Student: The target is a thioredoxin family protein: MNVGIVFFGASWCRPCKAAWPLTQRMAEEFGVALDYVDVEYGDNRANDVTAIPTVRAYDEHGDMVAEIRGNVSQGQLDAFFGELS

The starting nanobody, numbered sequentially along its chain, is: QVQLVESGGGLVQAGGSLRLSCAASESISSFNVVGWFRQAPGPEREFVATIKIRTGSTYYRNSVKGRFTISRDNAKNTVYLQMNNMKPEDTAVYYCAAVGPSSDNPDLYEIYWGQGTQVTVSS

Computed backbone of the complex, before any changes:
């Protein structure tokens, strides 16, 4: 599956700081691209994001195929990445 | 619950000034950061300015430095964008956004967006 992962966060967000390295490790293990989007600095992918941290997977057509909205734990990431394989 | 309402948009001639207001339904002291963004016709919303509510620290897009000023009035629960020496390329829908801790879930921060206000700069 050709997917790209986007992590939505902010530098002052404690849950984001905890979740980001876990997300990085999972993306490396699955060999998928990962972008960090700081919601303070605007990116049109953040236009409909209502919470941080948020992790999304997009397919090659740009459609969102999976999302974690808050509660980004190792268990949540395991399930999220498992759906992509 | 939290609502942000932008106002002050409209039509202005090049070189003119406008002041946008972003009024919050709750105290803005509960937010970590409030910012202004804009979207011209086209796919990308672009960052304009942010203010950290606790410290008053500001950050600006390079193309608006020296022309735009973001400020806050905690007593009025309002954040402002003063736009001076406006140019046609400033034409866009301007949105305010605020980010603060969720009252329902300690593991996330909520992002609240306003509805947008149109700013048009004629030559």
């Amino acid at each position: 599956m050709n997917v790209g992962i986007v992590f939505f966060g902010a530098s002052w967000c404690r849950p984001c700081k905890a979740a980001w390295p876990l997300t990085q490790r999972m993306a490396e293990e699955f060999g998928v691209a990962l972008d960090y989007v700081d919601v303070e600095y605007g990116d049109n992918r953040a236009n409909d994001v209502t919470a941080i941290p948020t992790v999304r997977a997009y397919d090659e057509h740009g459609d969102m195929v999976a999302e974690i909205r808050g509660n980004v734990s190792q268990g949540q990431l395991d399930a999220f990445f498992g759906e992509l394989s | 619950q939290v609502q942000l309402v932008e106002s002050g948009g409209g039509l202005v001639q090049a070189g003119g000034s406008l002041r946008l207001s972003c009024a919050a339904s709750e105290s803005i002291s509960s937010f970590n950061v409030v910012g202004w963004f804009r979207q011209a016709p086209g796919p990308e919303r672009e960052f304009v300015a942010t203010i950290k509510i606790r410290t008053g620290s500001t950050y600006y897009r390079n193309s608006v430095k020296g022309r735009f000023t973001i400020s806050r009035d905690n007593a009025k629960n309002t954040v402002y964008l003063q736009m001076n020496n406006m140019k046609p390329e400033d034409t866009a829908v301007y949105y305010c956004a605020a980010v603060g801790p969720s009252s329902d879930n300690p593991d996330l921060y909520e992002i609240y967006w306003g509805q947008g206000t149109q700013v048009t700069v004629s030559s």

Tutor: All structures and binding effects discussed here come from computer predictions, not measurements.

Student: What does N32G do in the binder's CDR1?

Tutor: Computed binding goes up sharply, and this candidate becomes the reference. Asn32 rests against the target's Trp12, which glycine only grazes, but contacts shift elsewhere. The binder's Thr50 gains a hydrogen bond to the backbone of target Glu40, and its Phe47 meets target Gly42, while its Phe37 leaves Glu40 and its Pro43 loses a hydrogen bond. Removing the side chain may let the nanobody settle differently.

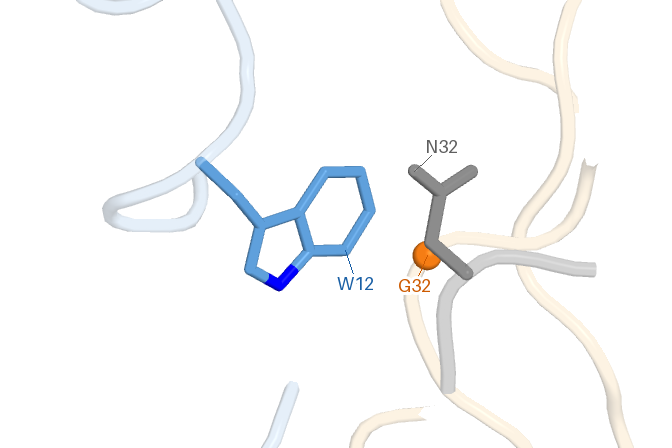
N32G is shown beside Trp12, with the old side chain gray, the new one orange and target residues blue. Each close-up shows one of several predicted models, with close polar atoms joined by dashes; only those that persist from model to model count as bonds in the text.

Student: And Y109I, in CDR3?

Tutor: Computed binding drops steeply. Tyr109 lies against the target's Trp12, Cys13, Pro15 and Ile52, and forms a backbone-to-backbone hydrogen bond with Ile52. With isoleucine, no reliable complex is predicted. A short, branched side chain probably cannot replace the broad ring.

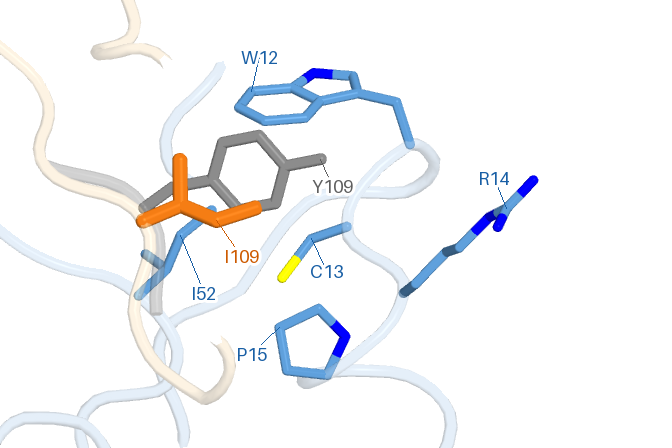
Y109I is shown with target Trp12, Cys13, Arg14, Pro15 and Ile52.

Student: What about its neighbor, with E110K?

Tutor: That sends computed binding far down. Glu110 forms a salt bridge with Arg69, on a target strand, whereas lysine merely brushes the target's Thr50 and Ala51. Reversing the charge removes an attraction and may add repulsion.

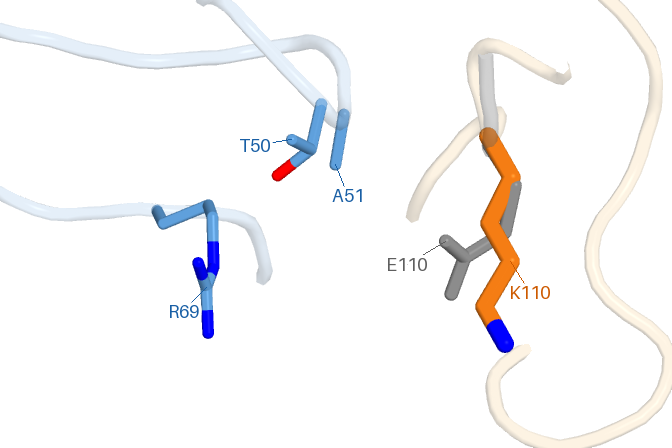
E110K appears with target Thr50, Ala51 and Arg69.

Student: How does D107E fare, also in CDR3?

Tutor: Computed binding goes down, so Asp107 stays. Both acids only skim the target's Pro15, Pro53 and Asn71, and the contacts do not explain the difference.

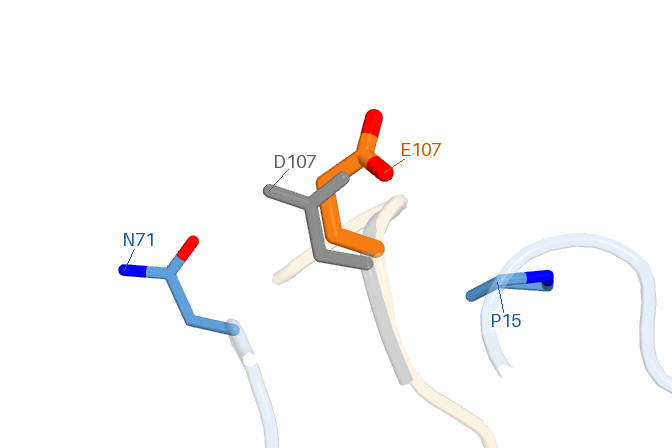
D107E is drawn beside target Pro15 and Asn71.

Student: What happens with L108M in the same loop?

Tutor: Computed binding goes up, and Met108 joins Gly32 in the reference. Leucine sits against the target's Ala51 and Gly70, while methionine keeps only Gly70. Its flexible, unbranched chain may fit this surface more comfortably, though the contacts alone show no reason for a gain.

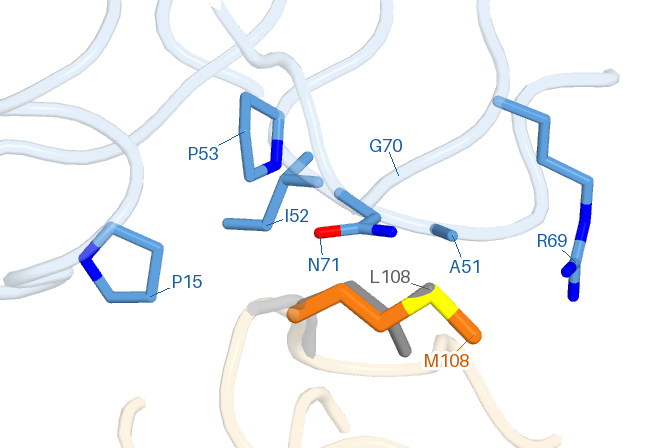
L108M is shown among target Pro15, Ala51, Ile52, Pro53, Arg69, Gly70 and Asn71.

Student: Back in CDR1, what does V33P do?

Tutor: It brings a large fall in computed binding. Val33 nestles against the target's Trp12 and Glu40, and the proline candidate has no dependable predicted placement. Proline restricts the backbone and lacks an amide hydrogen, so it may distort this part of the binder.

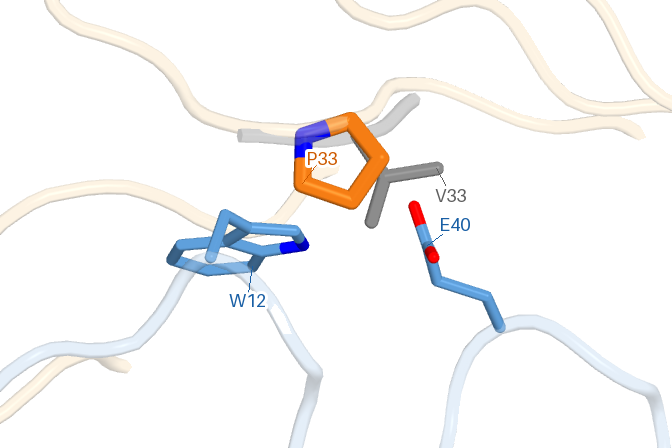
V33P appears next to target Trp12 and Glu40.

Student: And E110Y?

Tutor: Computed binding goes down heavily. In the current reference, Glu110 only grazes the target's Thr50, Ala51 and Arg69. Tyrosine grazes just the first two, and the binder's Lys52 loses a hydrogen bond to target Tyr41. The negative charge may help near Arg69 even without a steady salt bridge.

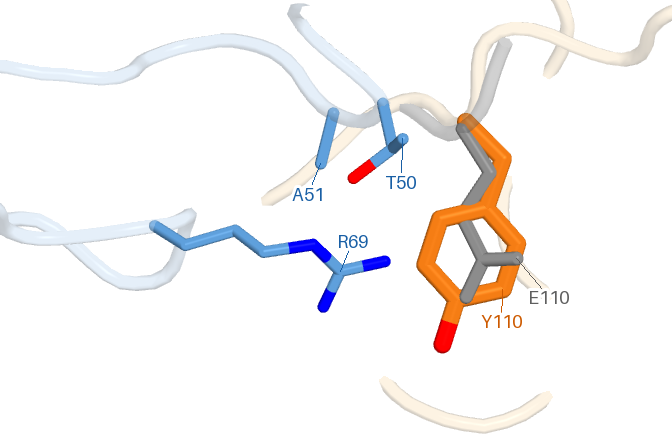
E110Y is drawn with target Thr50, Ala51 and Arg69.

Student: What comes of Y109N?

Tutor: Computed binding plunges, and no trustworthy arrangement emerges. Asparagine is small and polar, so it presumably cannot cover the largely nonpolar target patch around Trp12, Cys13 and Ile52 as tyrosine does.

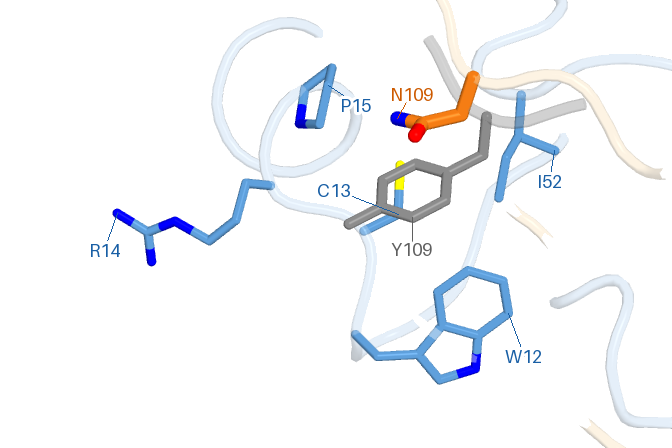
Y109N is shown beside target Trp12, Cys13, Arg14, Pro15 and Ile52.

Student: How about M108E?

Tutor: Computed binding goes a long way down. Glutamate keeps methionine's contact with target Gly70 and even adds a salt bridge to target Arg69. The cost of stripping water from a charge here, or of crowding the binder's Asp107 and Glu110 with another acid, may outweigh that bridge.

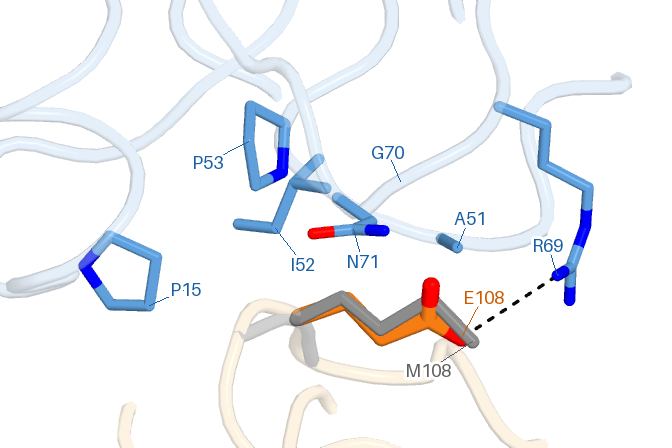
M108E appears among target Pro15, Ala51, Ile52, Pro53, Arg69, Gly70 and Asn71.

Student: What does G32T give?

Tutor: Computed binding goes down. Threonine presses on the target's Trp12 more than glycine does, and the binder's Glu110 regains its bridge to Arg69. However, the binder's Thr50 and Lys52 lose their hydrogen bonds to target Glu40 and Tyr41, and its Val99 leaves target Ile52. A side chain here seems to shift the wider fit.

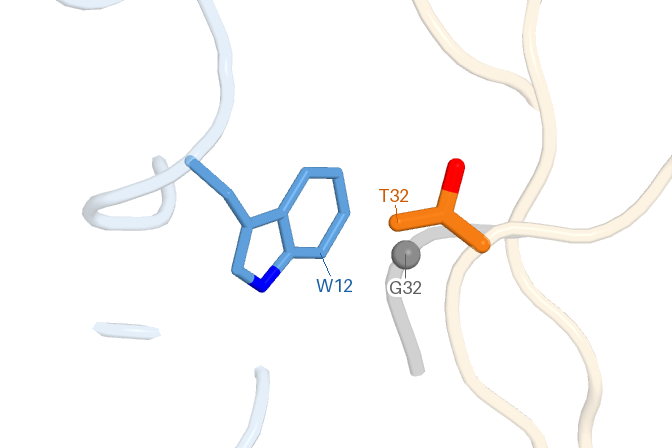
G32T is drawn beside target Trp12.

Student: And Y109E?

Tutor: The result is a steep drop in computed binding, with no credible complex to inspect. Glutamate removes the ring and would put a charge against the target's Trp12 and Ile52, probably a poor match for those nonpolar side chains.

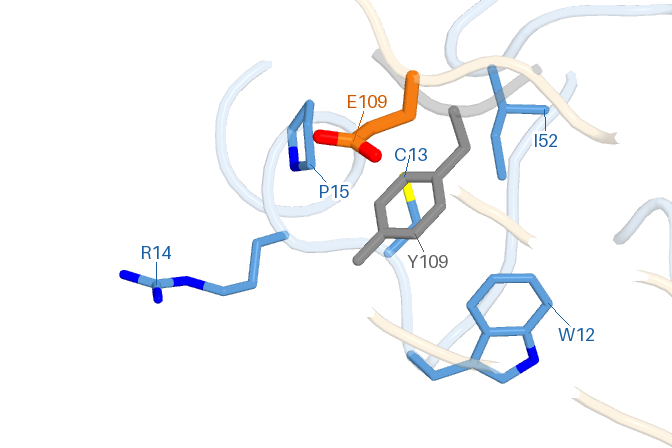
Y109E is shown with target Trp12, Cys13, Arg14, Pro15 and Ile52.

Student: Moving to CDR2, what about Y59F?

Tutor: Computed binding is essentially unchanged, and the reference keeps Tyr59. Either ring leans on the target's Tyr41, which suggests that the binder's hydroxyl contributes little here.

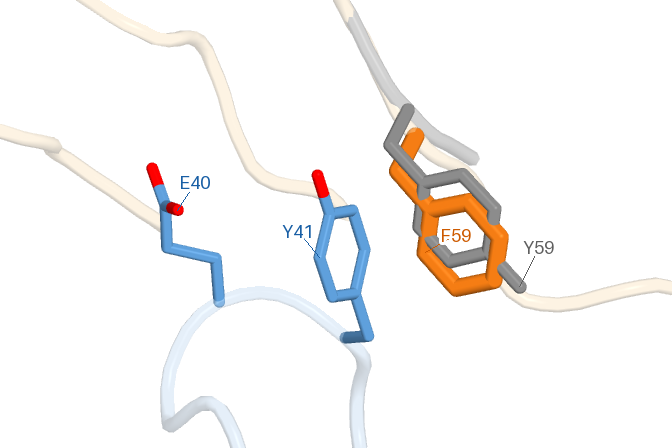
Y59F appears with target Glu40 and Tyr41.

Student: What does V99F do in CDR3?

Tutor: Computed binding rises, and Phe99 is carried into the reference. Valine touches the target's Trp12 and Ile52, and phenylalanine also reaches Val39 and Ala51, apparently filling a hydrophobic space more completely. The binder's Glu110 bridges to Arg69 again, although its Arg45 loses a backbone hydrogen bond with target Asn47 and its Ile111 leaves target Val49.

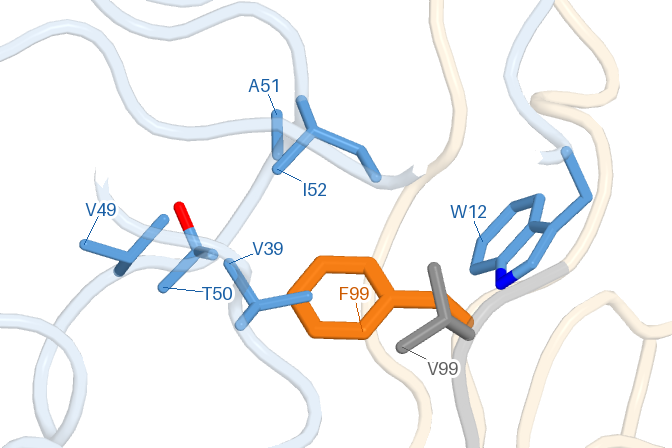
V99F is shown among target Trp12, Val39, Val49, Thr50, Ala51 and Ile52.

Student: What if G32N restores the starting residue now?

Tutor: Computed binding falls sharply. Glycine skims the target's Trp12 and Glu40, but asparagine makes no lasting contact. The binder's Thr50 loses its hydrogen bond to Glu40, its Val33 leaves that residue too, and its Phe47 leaves target Gly42. Binder Ile111 newly touches target Ala51, which apparently does not compensate.

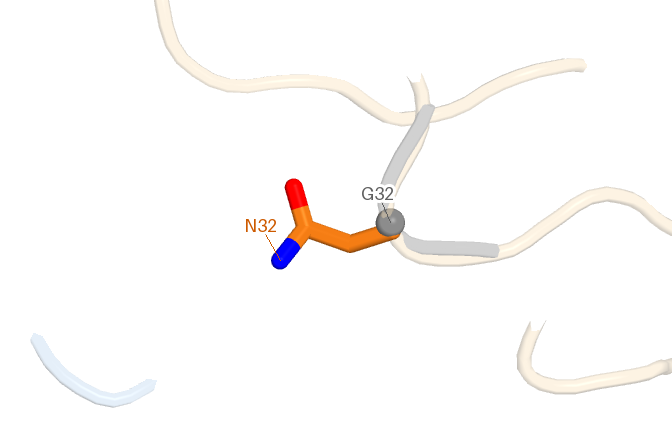
G32N is shown with the old binder laid onto the new pose and no target residue near enough to draw.

Student: And G32V?

Tutor: Computed binding goes far down. Valine rests on the target's Trp12, and the binder's framework residues Phe37 and Arg45 gain contacts, but its Phe47 leaves target Gly42 and its Lys52 stops packing against target Glu40. As with asparagine and threonine, binder Thr50 loses its hydrogen bond to Glu40, so glycine probably makes room for that arrangement.

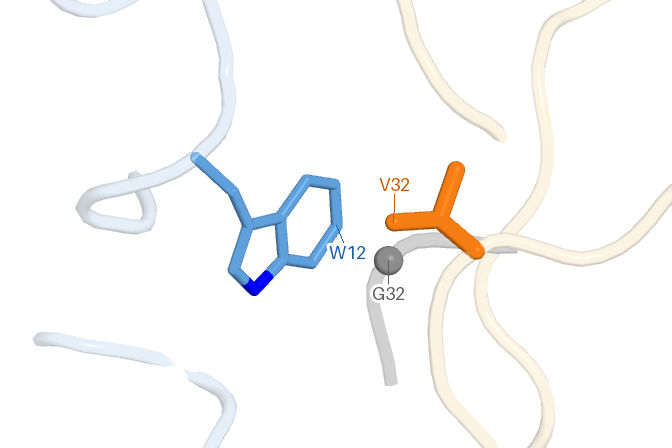
G32V is drawn next to target Trp12.

Student: How does Y109L turn out?

Tutor: Computed binding drops greatly. Leucine preserves tyrosine's contacts with the target's Trp12, Cys13 and Ile52, including the backbone hydrogen bond. Yet the binder's Lys52 loses its hydrogen bond to target Tyr41, and its Phe99 leaves target Ala51. Touching the same residues seems insufficient without tyrosine's size and shape.

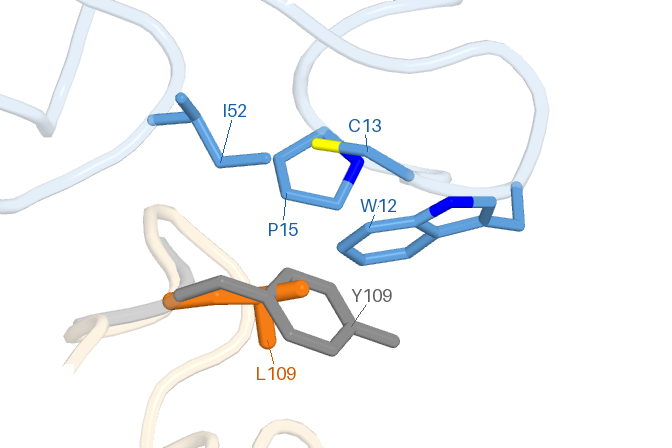
Y109L appears with target Trp12, Cys13, Pro15 and Ile52.

Student: What about Y59M?

Tutor: There is a large decline in computed binding. Methionine still lies on the target's Tyr41, but the binder's Thr50 loses its packing and hydrogen bond with target Glu40, and its Phe47 leaves target Gly42. Since phenylalanine is tolerated, a rigid ring may be what steadies this region.

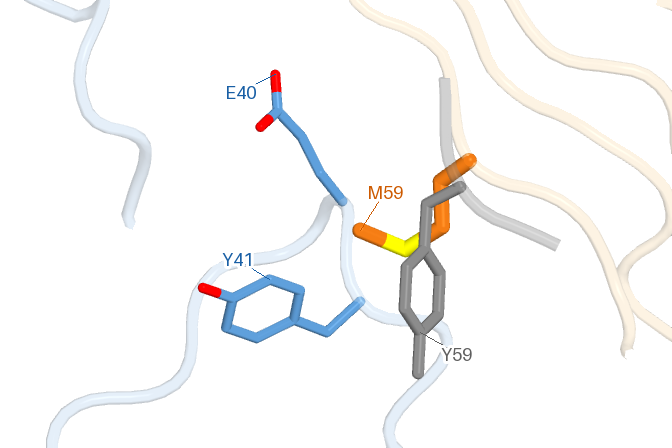
Y59M is shown beside target Glu40 and Tyr41.

Student: And E110N?

Tutor: Computed binding goes down steeply, and the complex cannot be predicted with confidence. Asparagine is shorter and neutral, so it cannot reproduce glutamate's salt bridge to target Arg69. Together with lysine and tyrosine, this points to a need for negative charge.

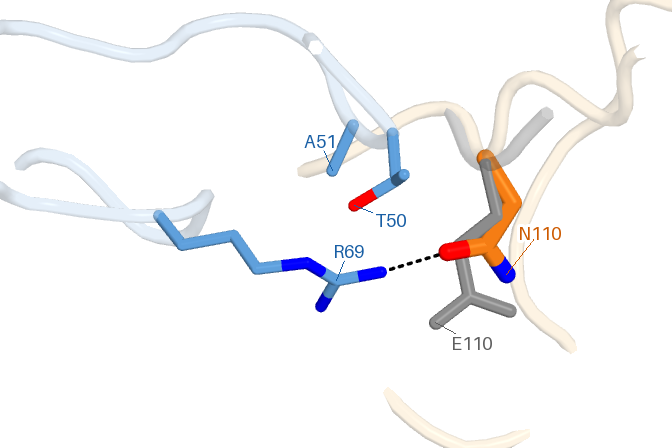
E110N is drawn with target Thr50, Ala51 and Arg69.

Student: What does D107E do in the current reference?

Tutor: Computed binding holds about level, so Asp107 remains. Aspartate skims the target's Pro15, Pro53 and Asn71, while glutamate settles against Asn71 with no clear benefit. The same substitution lowers computed binding before Met108 and Phe99 are present, so its effect appears to depend on its surroundings.

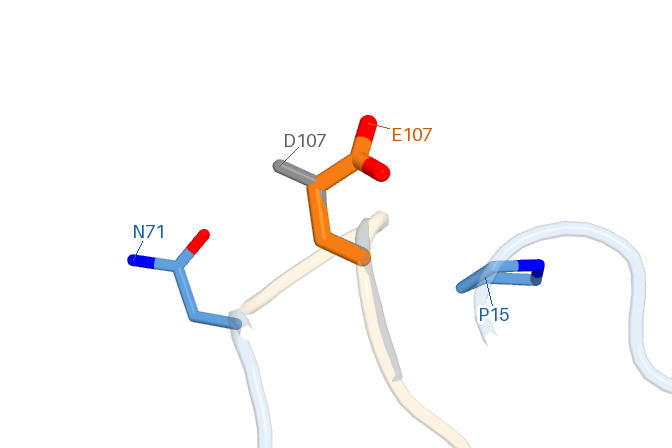
D107E appears beside target Pro15 and Asn71.

Student: Which design comes out best overall?

Tutor: The one carrying N32G, L108M and V99F, whose computed binding is far above the start and whose interface is predicted with confidence: QVQLVESGGGLVQAGGSLRLSCAASESISSFGVVGWFRQAPGPEREFVATIKIRTGSTYYRNSVKGRFTISRDNAKNTVYLQMNNMKPEDTAVYYCAAFGPSSDNPDMYEIYWGQGTQVTVSS

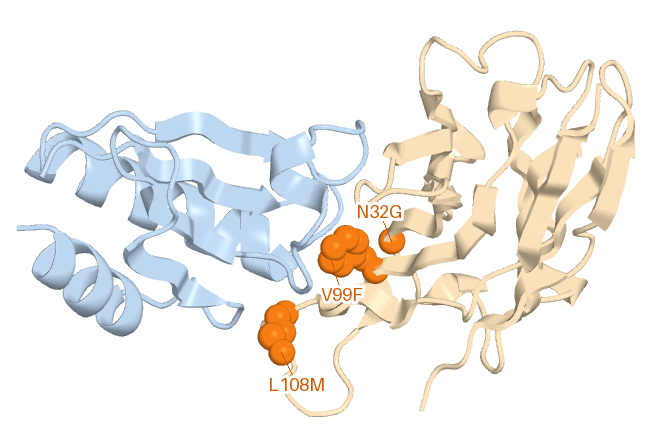
The final complex shows the target in pale blue and the binder in pale orange, with side chains that differ from the start as orange spheres.

Student: So what does this target want from a binder?

Tutor: The predictions favor aromatic rings from CDR3 against the target's loops around Trp12 and Ile52, supplied by Phe99 and Tyr109. The binder's Tyr109 and Ile111 also make backbone hydrogen bonds with target Ile52 and Thr50, respectively. Alongside them, methionine is preferred at binder position 108, over target Gly70, and glutamate at 110, facing target Arg69.

Around the target's Glu40 and Tyr41, the favored binder has Val33 for packing, Thr50 for a hydrogen bond to the Glu40 backbone, Lys52 for a salt bridge and a hydrogen bond, and tyrosine or phenylalanine at 59. Glycine at 32 appears to let these fit together. Framework residues Arg45 and Phe47 add contacts with target Asn47 and Gly42, though they, like Thr50, Lys52 and Ile111, are not tested by substitution.

The predictions argue against a side chain at binder position 32, proline at 33, losing the ring at 59 or 109, an acid at 108, and removing the acid at 110. They favor an added contact only when the rest of the interface still fits.